The target is an anti-sigma factor antagonist from Phycisphaerae bacterium.

Target sequence: MAETRSPLTVTNHKDIAVVEFRESKILDELNILQIQQSLNELITSRDRCKILLDFANVEHLTSAALGMLINVNNSIRSQNGQLRLASIRPQLLEVFTITKLNKLFRILPTREEALASFE

Starting binder sequence: QYYRKLALLKADIIKYYMKQNPSEKLEDLYNRLKDLADKFDKAEDPEDRKELRKELEEIFDEAIEAMSQ

The predicted pose of the binder on its target:
Amino acid sequence: MAETRSPLTVTNHKDIAVVEFRESKILDELNILQIQQSLNELITSRDRCKILLDFANVEHLTSAALGMLINVNNSIRSQNGQLRLASIRPQLLEVFTITKLNKLFRILPTREEALASFE
Amino acid sequence: QYYRKLALLKADIIKYYMKQNPSEKLEDLYNRLKDLADKFDKAEDPEDRKELRKELEEIFDEAIEAMSQ
Repeated sequence: MAETRSPLTVTNHKDIAVVEFRESKILDELNILQIQQSLNELITSRDRCKILLDFANVEHLTSAALGMLINVNNSIRSQNGQLRLASIRPQLLEVFTITKLNKLFRILPTREEALASFE
Repeated sequence: QYYRKLALLKADIIKYYMKQNPSEKLEDLYNRLKDLADKFDKAEDPEDRKELRKELEEIFDEAIEAMSQ
């Protein structure tokens, strides 16, 4: 079986995990499951994790990806962690607004603002 | 057709969440959203469409509450 490569690029900014997505289009279930698995591993490897999802490279999200983000948010909250979403393109941000998911997530315009928002 | 697509988008969000979190309550809400999408295609009366939009908001608000607990 071919070795799957990580769908995420993770760097550290102090105790914050800054996550970027390798693929610009997060469309199919396999990709989404791989992303969720990688995020879950990151979440469980840290105490009271601080996770920043930087969407700068993301051009498209499906409804399945939004469901995955809800799962991830719940996992982070269950361990008293913090989640921030940053750099979401205007067209994608509208999807969060029309589904009211913008009320569920802490969304900031830039990576820098998101980094500053962690408590 | 805008609200039809919105109802289906919201239904799909629930569907994906349910793959890992089975729930009879969410299944009911999912099915009701699918039914609403069909009703939006067929409704022509503005007052009927207004009521459908209200129902759409109420169903998904309930779904969000259930999915974020």

Every structure and outcome described here is a computational prediction, and none has been measured.

## Design 1: L9A

L9A is predicted to be damaging. In the binder's first helix, Leu9 rests against the target's Ser63 and Thr99. Alanine gives up this packing and makes a backbone hydrogen bond to Ser63, while binder Glu57 gains a salt bridge to target Lys100. These gains apparently cannot replace leucine's nonpolar bulk, and the starting design remains the current lead.

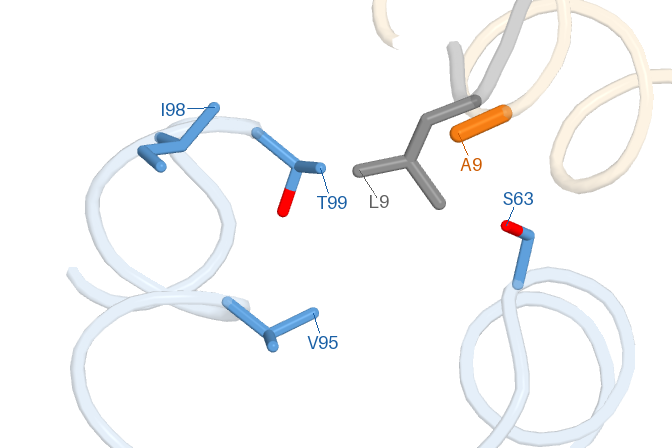
L9A beside target Ser63, Val95, Ile98 and Thr99, with the old side chain in gray, the new one in orange and target residues in blue. Only one of the repeated predictions is pictured each time, with dashes for its possible hydrogen bonds; the discussion ignores those that don't recur across predictions.

## Design 2: L9I

L9I also ranks lower than the current lead. Isoleucine is as large as leucine but branches closer to the backbone, and it only grazes target Ser63 and Thr99, suggesting that shape matters here. Elsewhere, binder Tyr17 gains a hydrogen bond to target Asn74, and binder Ser68 loses its backbone bond to target Arg77.

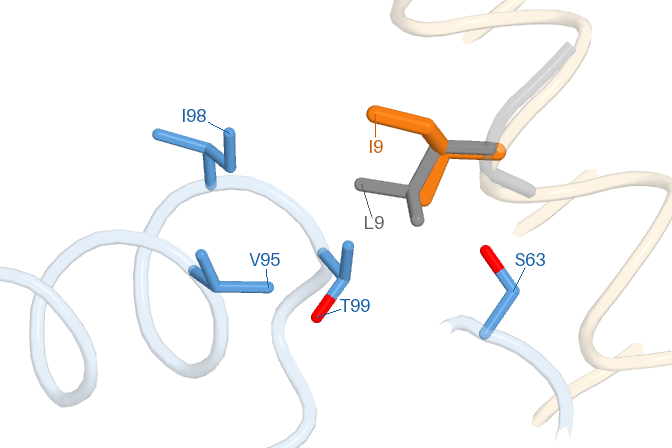
L9I with target Ser63, Val95, Ile98 and Thr99.

## Design 3: D12E

Lengthening a first-helix side chain with D12E is expected to reduce affinity. Both aspartate and glutamate make only marginal contact with target Ser63, and binder Glu57 gains its salt bridge to target Lys100. The contacts do not explain the decline.

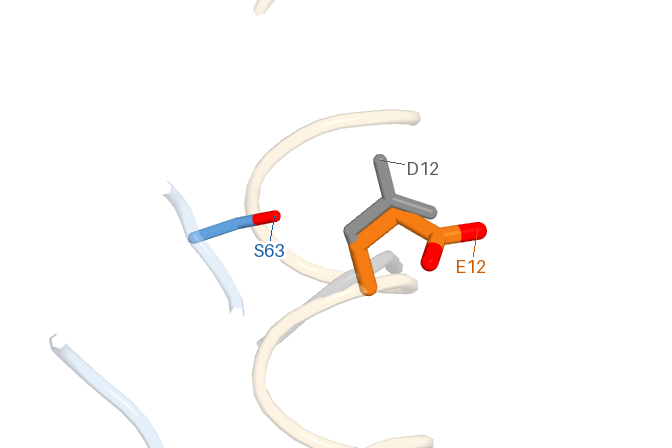
D12E near target Ser63.

## Design 4: E44T

E44T is predicted to be harmless. This binder loop position has no lasting contact with the target as either residue, which probably explains the indifference. The substitution is not kept.

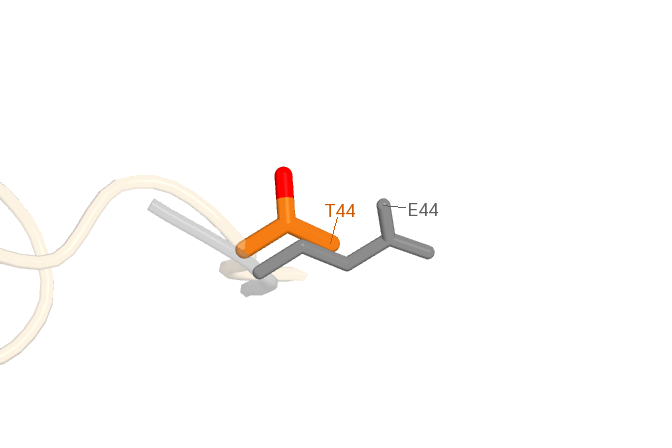
E44T, with no target residue close enough to draw.

## Design 5: L6N/Q20N

Together, L6N/Q20N are predicted to be harmful. In the first helix, Leu6 lies against target Ile98, which the polar asparagine hardly reaches. Asn20 preserves the hydrogen bond that Gln20 makes to target Gln36, and the salt bridge from binder Glu57 to target Lys100 appears again. Lost nonpolar contact at position 6 is a plausible cause, but the two effects cannot be separated.

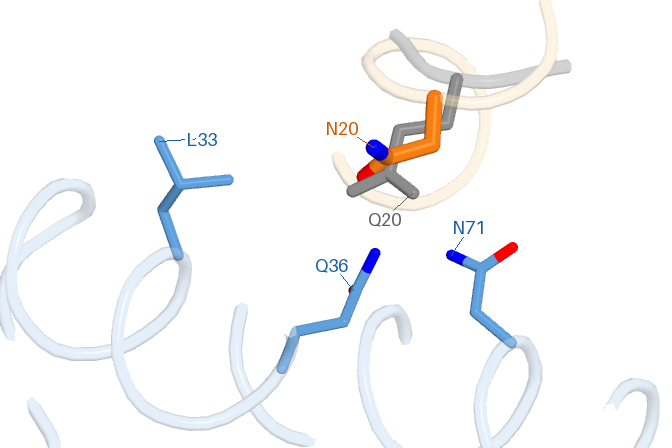
Q20N with target Leu33, Gln36 and Asn71.

## Design 6: I13V/Y16E

The first-helix pair I13V/Y16E ranks lower. Valine retains Ile13's contacts with target Ser63 and Leu66 but falls short of Thr99. Glutamate retains Tyr16's contacts with target Ala64 and Gly67, loses Ile32 and Met68, and brings a negative charge close to the target's Glu29. Binder Ser68 also loses its bond to target Arg77. Reduced packing and charge repulsion may both contribute.

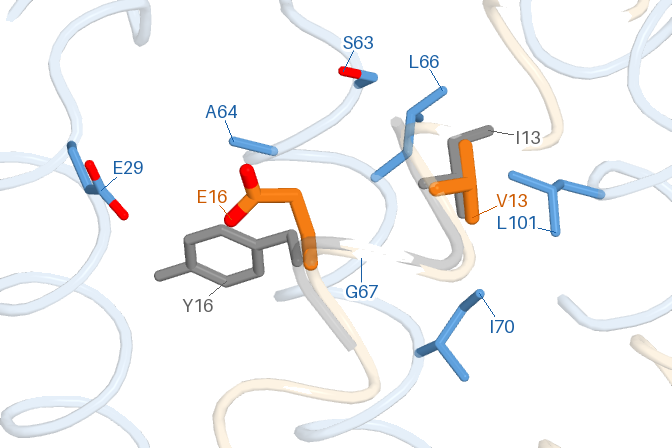
I13V/Y16E with target Glu29, Ser63, Ala64, Leu66, Gly67, Ile70 and Leu101.

## Design 7: N21T

N21T is expected to enhance affinity, and it becomes the current lead. In the loop after the first helix, threonine hydrogen-bonds to target Asn71 just as asparagine does. The differences lie nearby: binder Tyr17 gains a backbone hydrogen bond to Asn71 and binder Gln20 settles against it, while binder Tyr16 loses its packing with target Ile32, Gly67 and Met68. The branched threonine may seat this end of the helix better around Asn71.

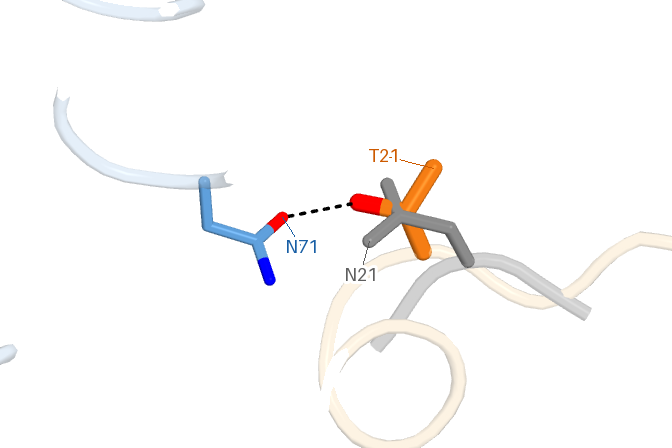
N21T beside target Asn71.

## Design 8: D12E/D61Y

D12E/D61Y is predicted to be severely damaging. Position 12 still only brushes target Ser63. In the third helix, Asp61 forms a salt bridge with target Lys100, whereas the uncharged tyrosine finds no stable partner. Losing that charge pair probably hurts, although D12E alone already lowers the starting design's rank, so D61Y cannot take all the blame.

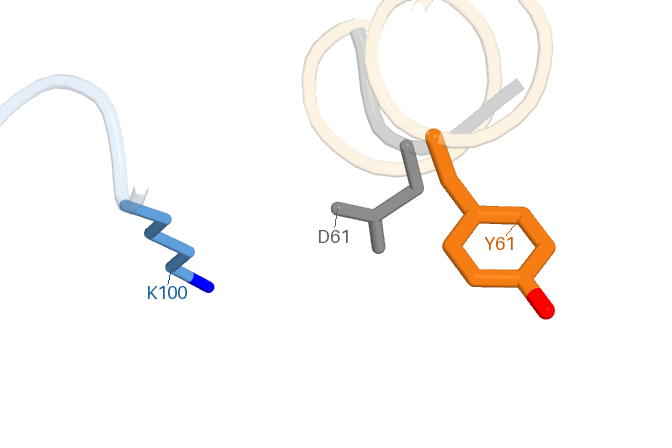
D61Y near target Lys100.

## Design 9: Y16R

Y16R ranks far lower than the current lead. Tyr16 now hydrogen-bonds to target Glu29 and lies against both Glu29 and Ala64. Arginine keeps the Ala64 contact and forms a salt bridge with Glu29, which looks attractive but does not account for the result. One possibility is that a charged side chain of either sign pays too much to shed water here.

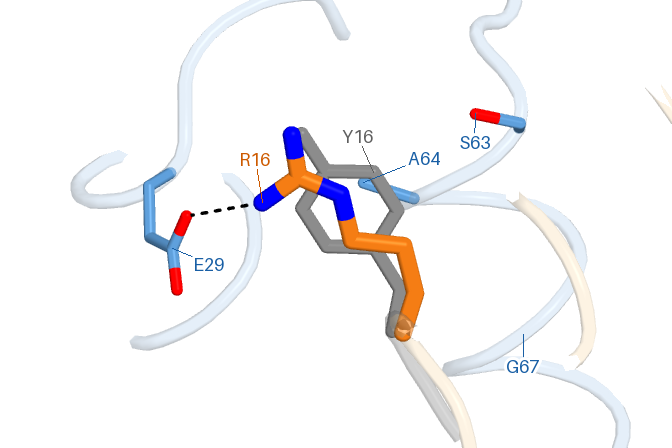
Y16R with target Glu29, Ser63, Ala64 and Gly67.

## Design 10: M67F

M67F is predicted to be advantageous and joins N21T in the current lead. Near the end of the binder's third helix, Met67 contacts target Ile70 and makes a backbone hydrogen bond to Asn74. Phenylalanine keeps both and also reaches Leu104. Binder Ile64 gains contact with target Lys100 and Leu104, and binder Gln20 hydrogen-bonds to target Gln36. The broad, rigid ring likely covers this hydrophobic patch more fully.

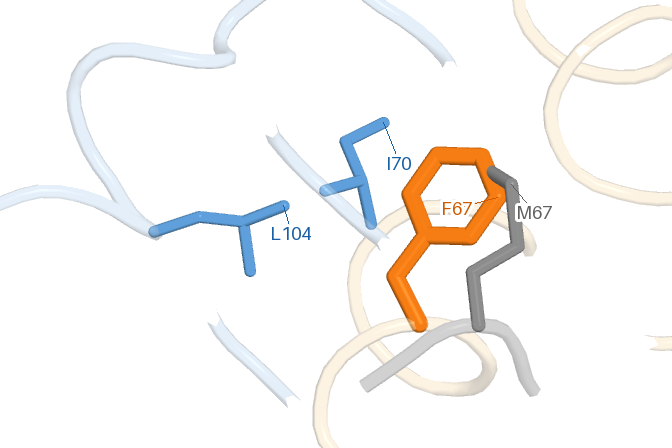
M67F with target Ile70 and Leu104.

## Design 11: R49I

R49I is expected to reduce affinity. Neither residue at this third-helix position makes a consistent contact with the target, so the interface offers no explanation. The cost may arise within the binder's own fold.

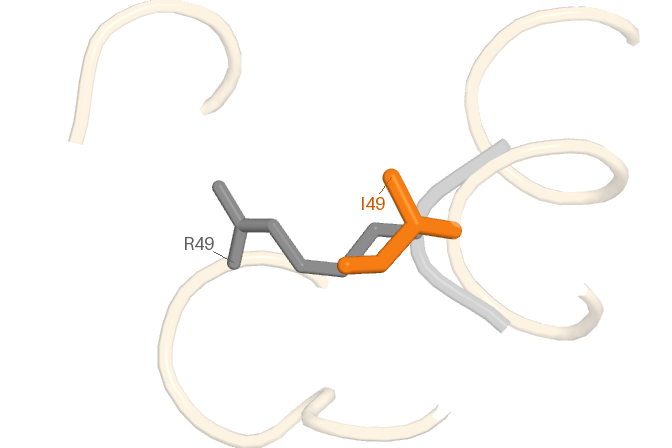
R49I, with no target residue near enough to show.

## Design 12: Y17L

Y17L is predicted to be tolerated, with no gain, and is not adopted. Tyr17 lies against target Ile70 and Asn71 and hydrogen-bonds to Asn71 and Asn74. Leucine drops those bonds and sits against Gly67 and Ile70. Binder Tyr16 shifts from target Glu29 toward Ile32, Leu33 and Gln36, while binder Ile13 loses target Thr99. The new contacts seem to balance the lost ones.

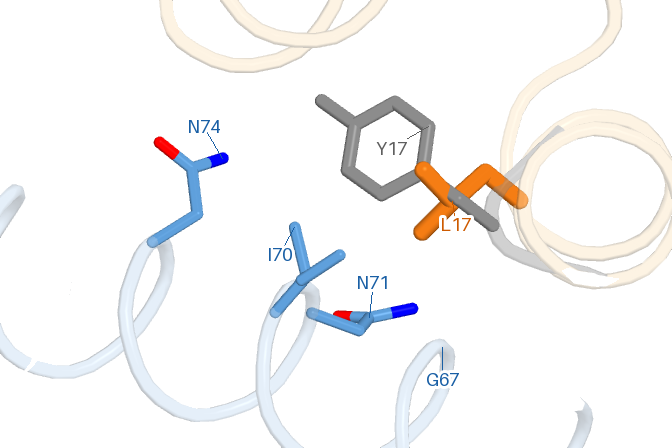
Y17L with target Gly67, Ile70, Asn71 and Asn74.

## Design 13: L9Q

The prediction for L9Q is harmful. Glutamine stays against target Thr99 but trades leucine's packing with Ser63 for a backbone hydrogen bond, and binder Tyr16 loses contact with Ser63 as well. Taken with alanine and isoleucine, this suggests that the site prefers leucine's combination of size, shape and nonpolar character.

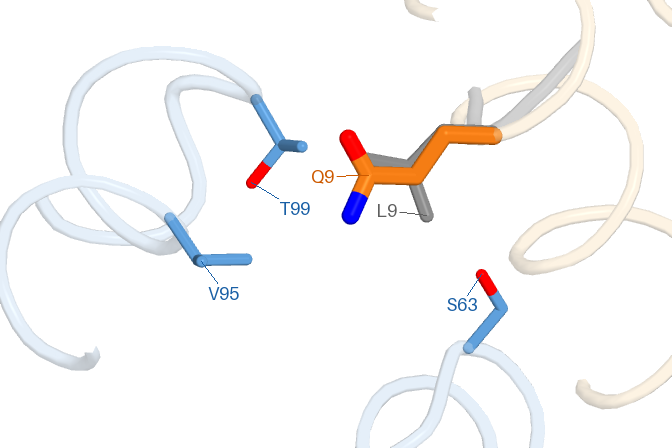
L9Q with target Ser63, Val95 and Thr99.

## Design 14: K10M/F60Q

K10M/F60Q ranks higher, and both substitutions enter the current lead. In the first helix, methionine maintains Lys10's contact with target Thr99 without carrying a charge. In the third, Phe60 also touches Thr99, whereas glutamine hydrogen-bonds to the backbone of target Ile98 and lies along Lys100. Removing a positive charge near that lysine and satisfying a backbone group could both help, but neither substitution is tested alone.

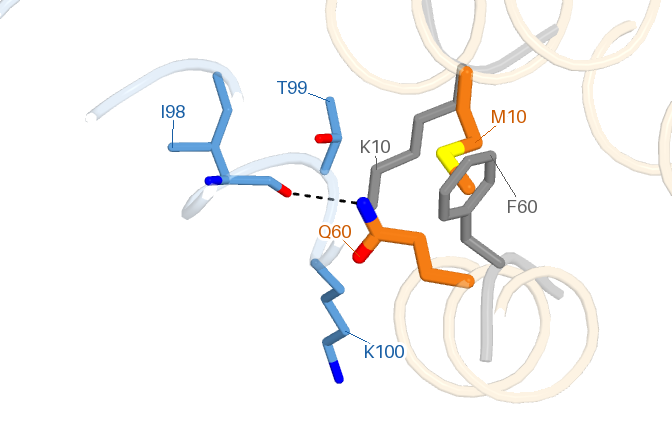
K10M/F60Q with target Ile98, Thr99 and Lys100.

## Design 15: D38A

D38A leaves the rank about the same and is not carried forward. This second-helix position does not engage the target before or after the change, so its charge appears dispensable.

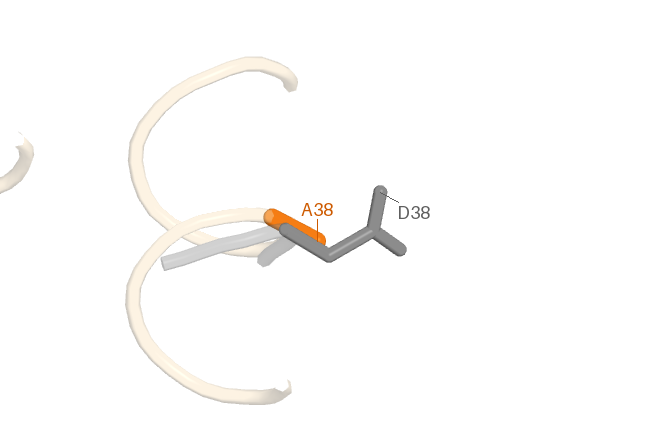
D38A, with no target residue within drawing range.

## Design 16: Y16N

Y16N is predicted to be tolerated, and the current lead stands. Asparagine loses tyrosine's contacts with target Glu29 but stays against Ser63 and Ala64 and hydrogen-bonds to Ser63. Binder Asp61 gains packing with target Lys100, while binder Ile64 loses target Leu104. The ring thus seems optional, and the poorer designs containing glutamate or arginine point to a preference for a neutral residue.

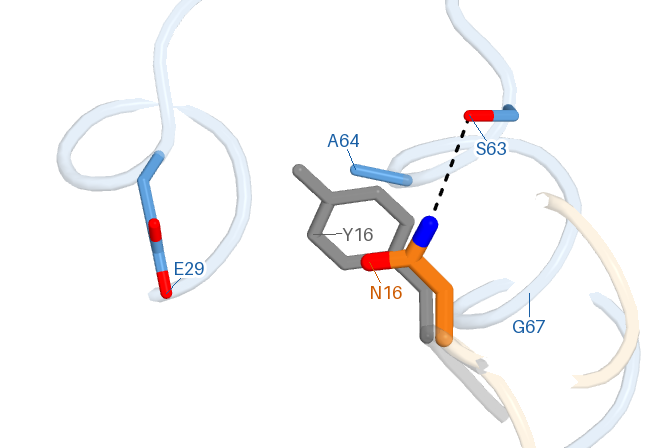
Y16N with target Glu29, Ser63, Ala64 and Gly67.

## Design 17: L6A/F67N

L6A/F67N is expected to reduce affinity sharply. Ala6 still contacts target Ile98, now joined by binder Tyr2. Asn67 hydrogen-bonds to target Asn74 and touches Leu104, but lacks phenylalanine's contacts with Ile70 and Leu101. Binder Met10 also loses target Thr99, and binder Tyr16 and Tyr17 lose hydrogen bonds to target Glu29 and Asn71, respectively. Uncovering the hydrophobic patch is a likely cause, though L6A may share responsibility.

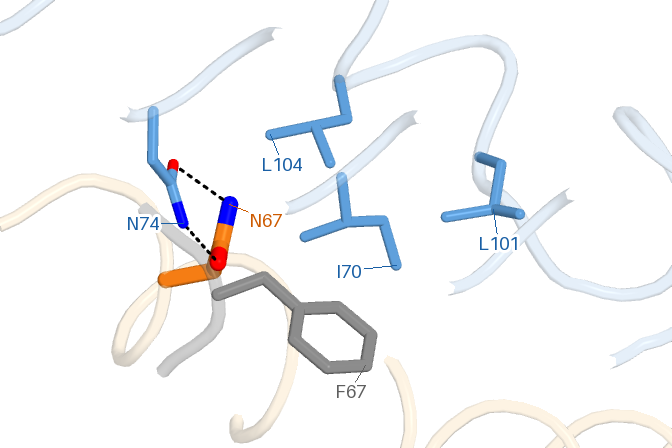
F67N with target Ile70, Asn74, Leu101 and Leu104.

## Design 18: Y2F

Y2F is predicted to be harmless but brings no improvement. At the start of the first helix, tyrosine only skims target Ile98, while phenylalanine sits more firmly against it. This peripheral contact seems to add little, and Tyr2 stays.

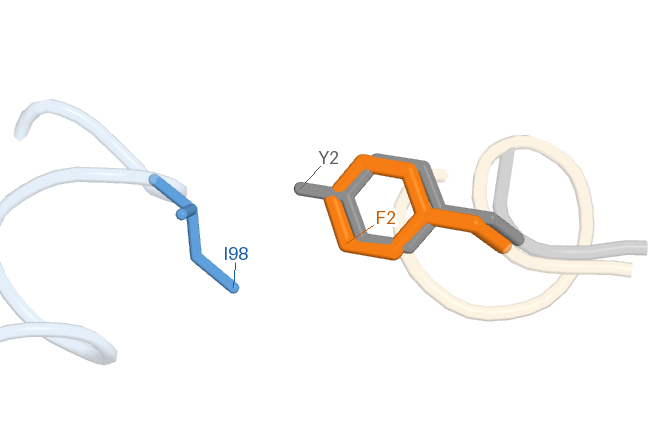
Y2F beside target Ile98.

## What the predictions favor

The best design carries K10M/N21T/F60Q/M67F. It ranks far higher than the starting design, and its interface is predicted with confidence.

Final binder sequence: QYYRKLALLMADIIKYYMKQTPSEKLEDLYNRLKDLADKFDKAEDPEDRKELRKELEEIQDEAIEAFSQ

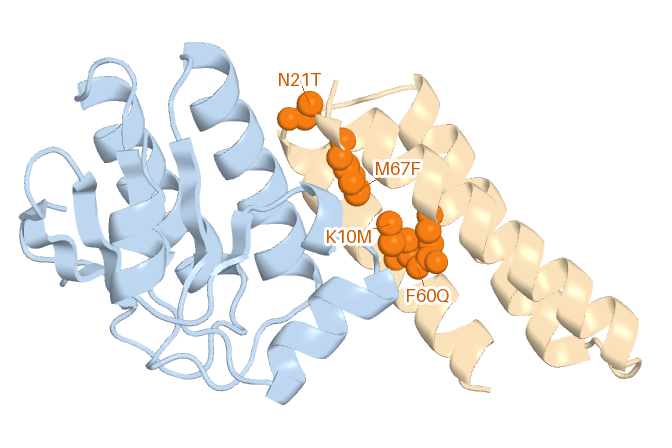
The final complex, with the target in pale blue, the binder in pale orange and side chains that differ from the start as orange spheres.

The predictions favor nonpolar coverage by the binder's first and third helices. Binder Leu6, Leu9, Met10 and Ile13 cover the target surface around Ile98, Thr99 and Leu66, with leucine preferred over every alternative tried at position 9. Binder Ile64 and a large aromatic residue at 67 cover target Leu101 and Leu104, with the ring also reaching Ile70.

Polar partners surround this core. Binder Tyr17 and Thr21 engage target Asn71, although leucine is tolerated at 17. Binder Lys19 pairs with target Glu29, and binder Gln20 with target Gln36. Target Lys100 is met by acidic residues at binder positions 57 and 61, alongside Gln60, which bonds to the target's Ile98 backbone. Position 16 is best kept neutral, as tyrosine or asparagine.

The predictions argue against charge at binder position 16, smaller or polar residues at 9, and substitutions with little or no target contact, such as D12E and R49I, made on the assumption that they are free. Designs that shrink the nonpolar residues at 6, 13 or 67, or remove the acid at 61, also rank lower, though each of those changes comes paired with another.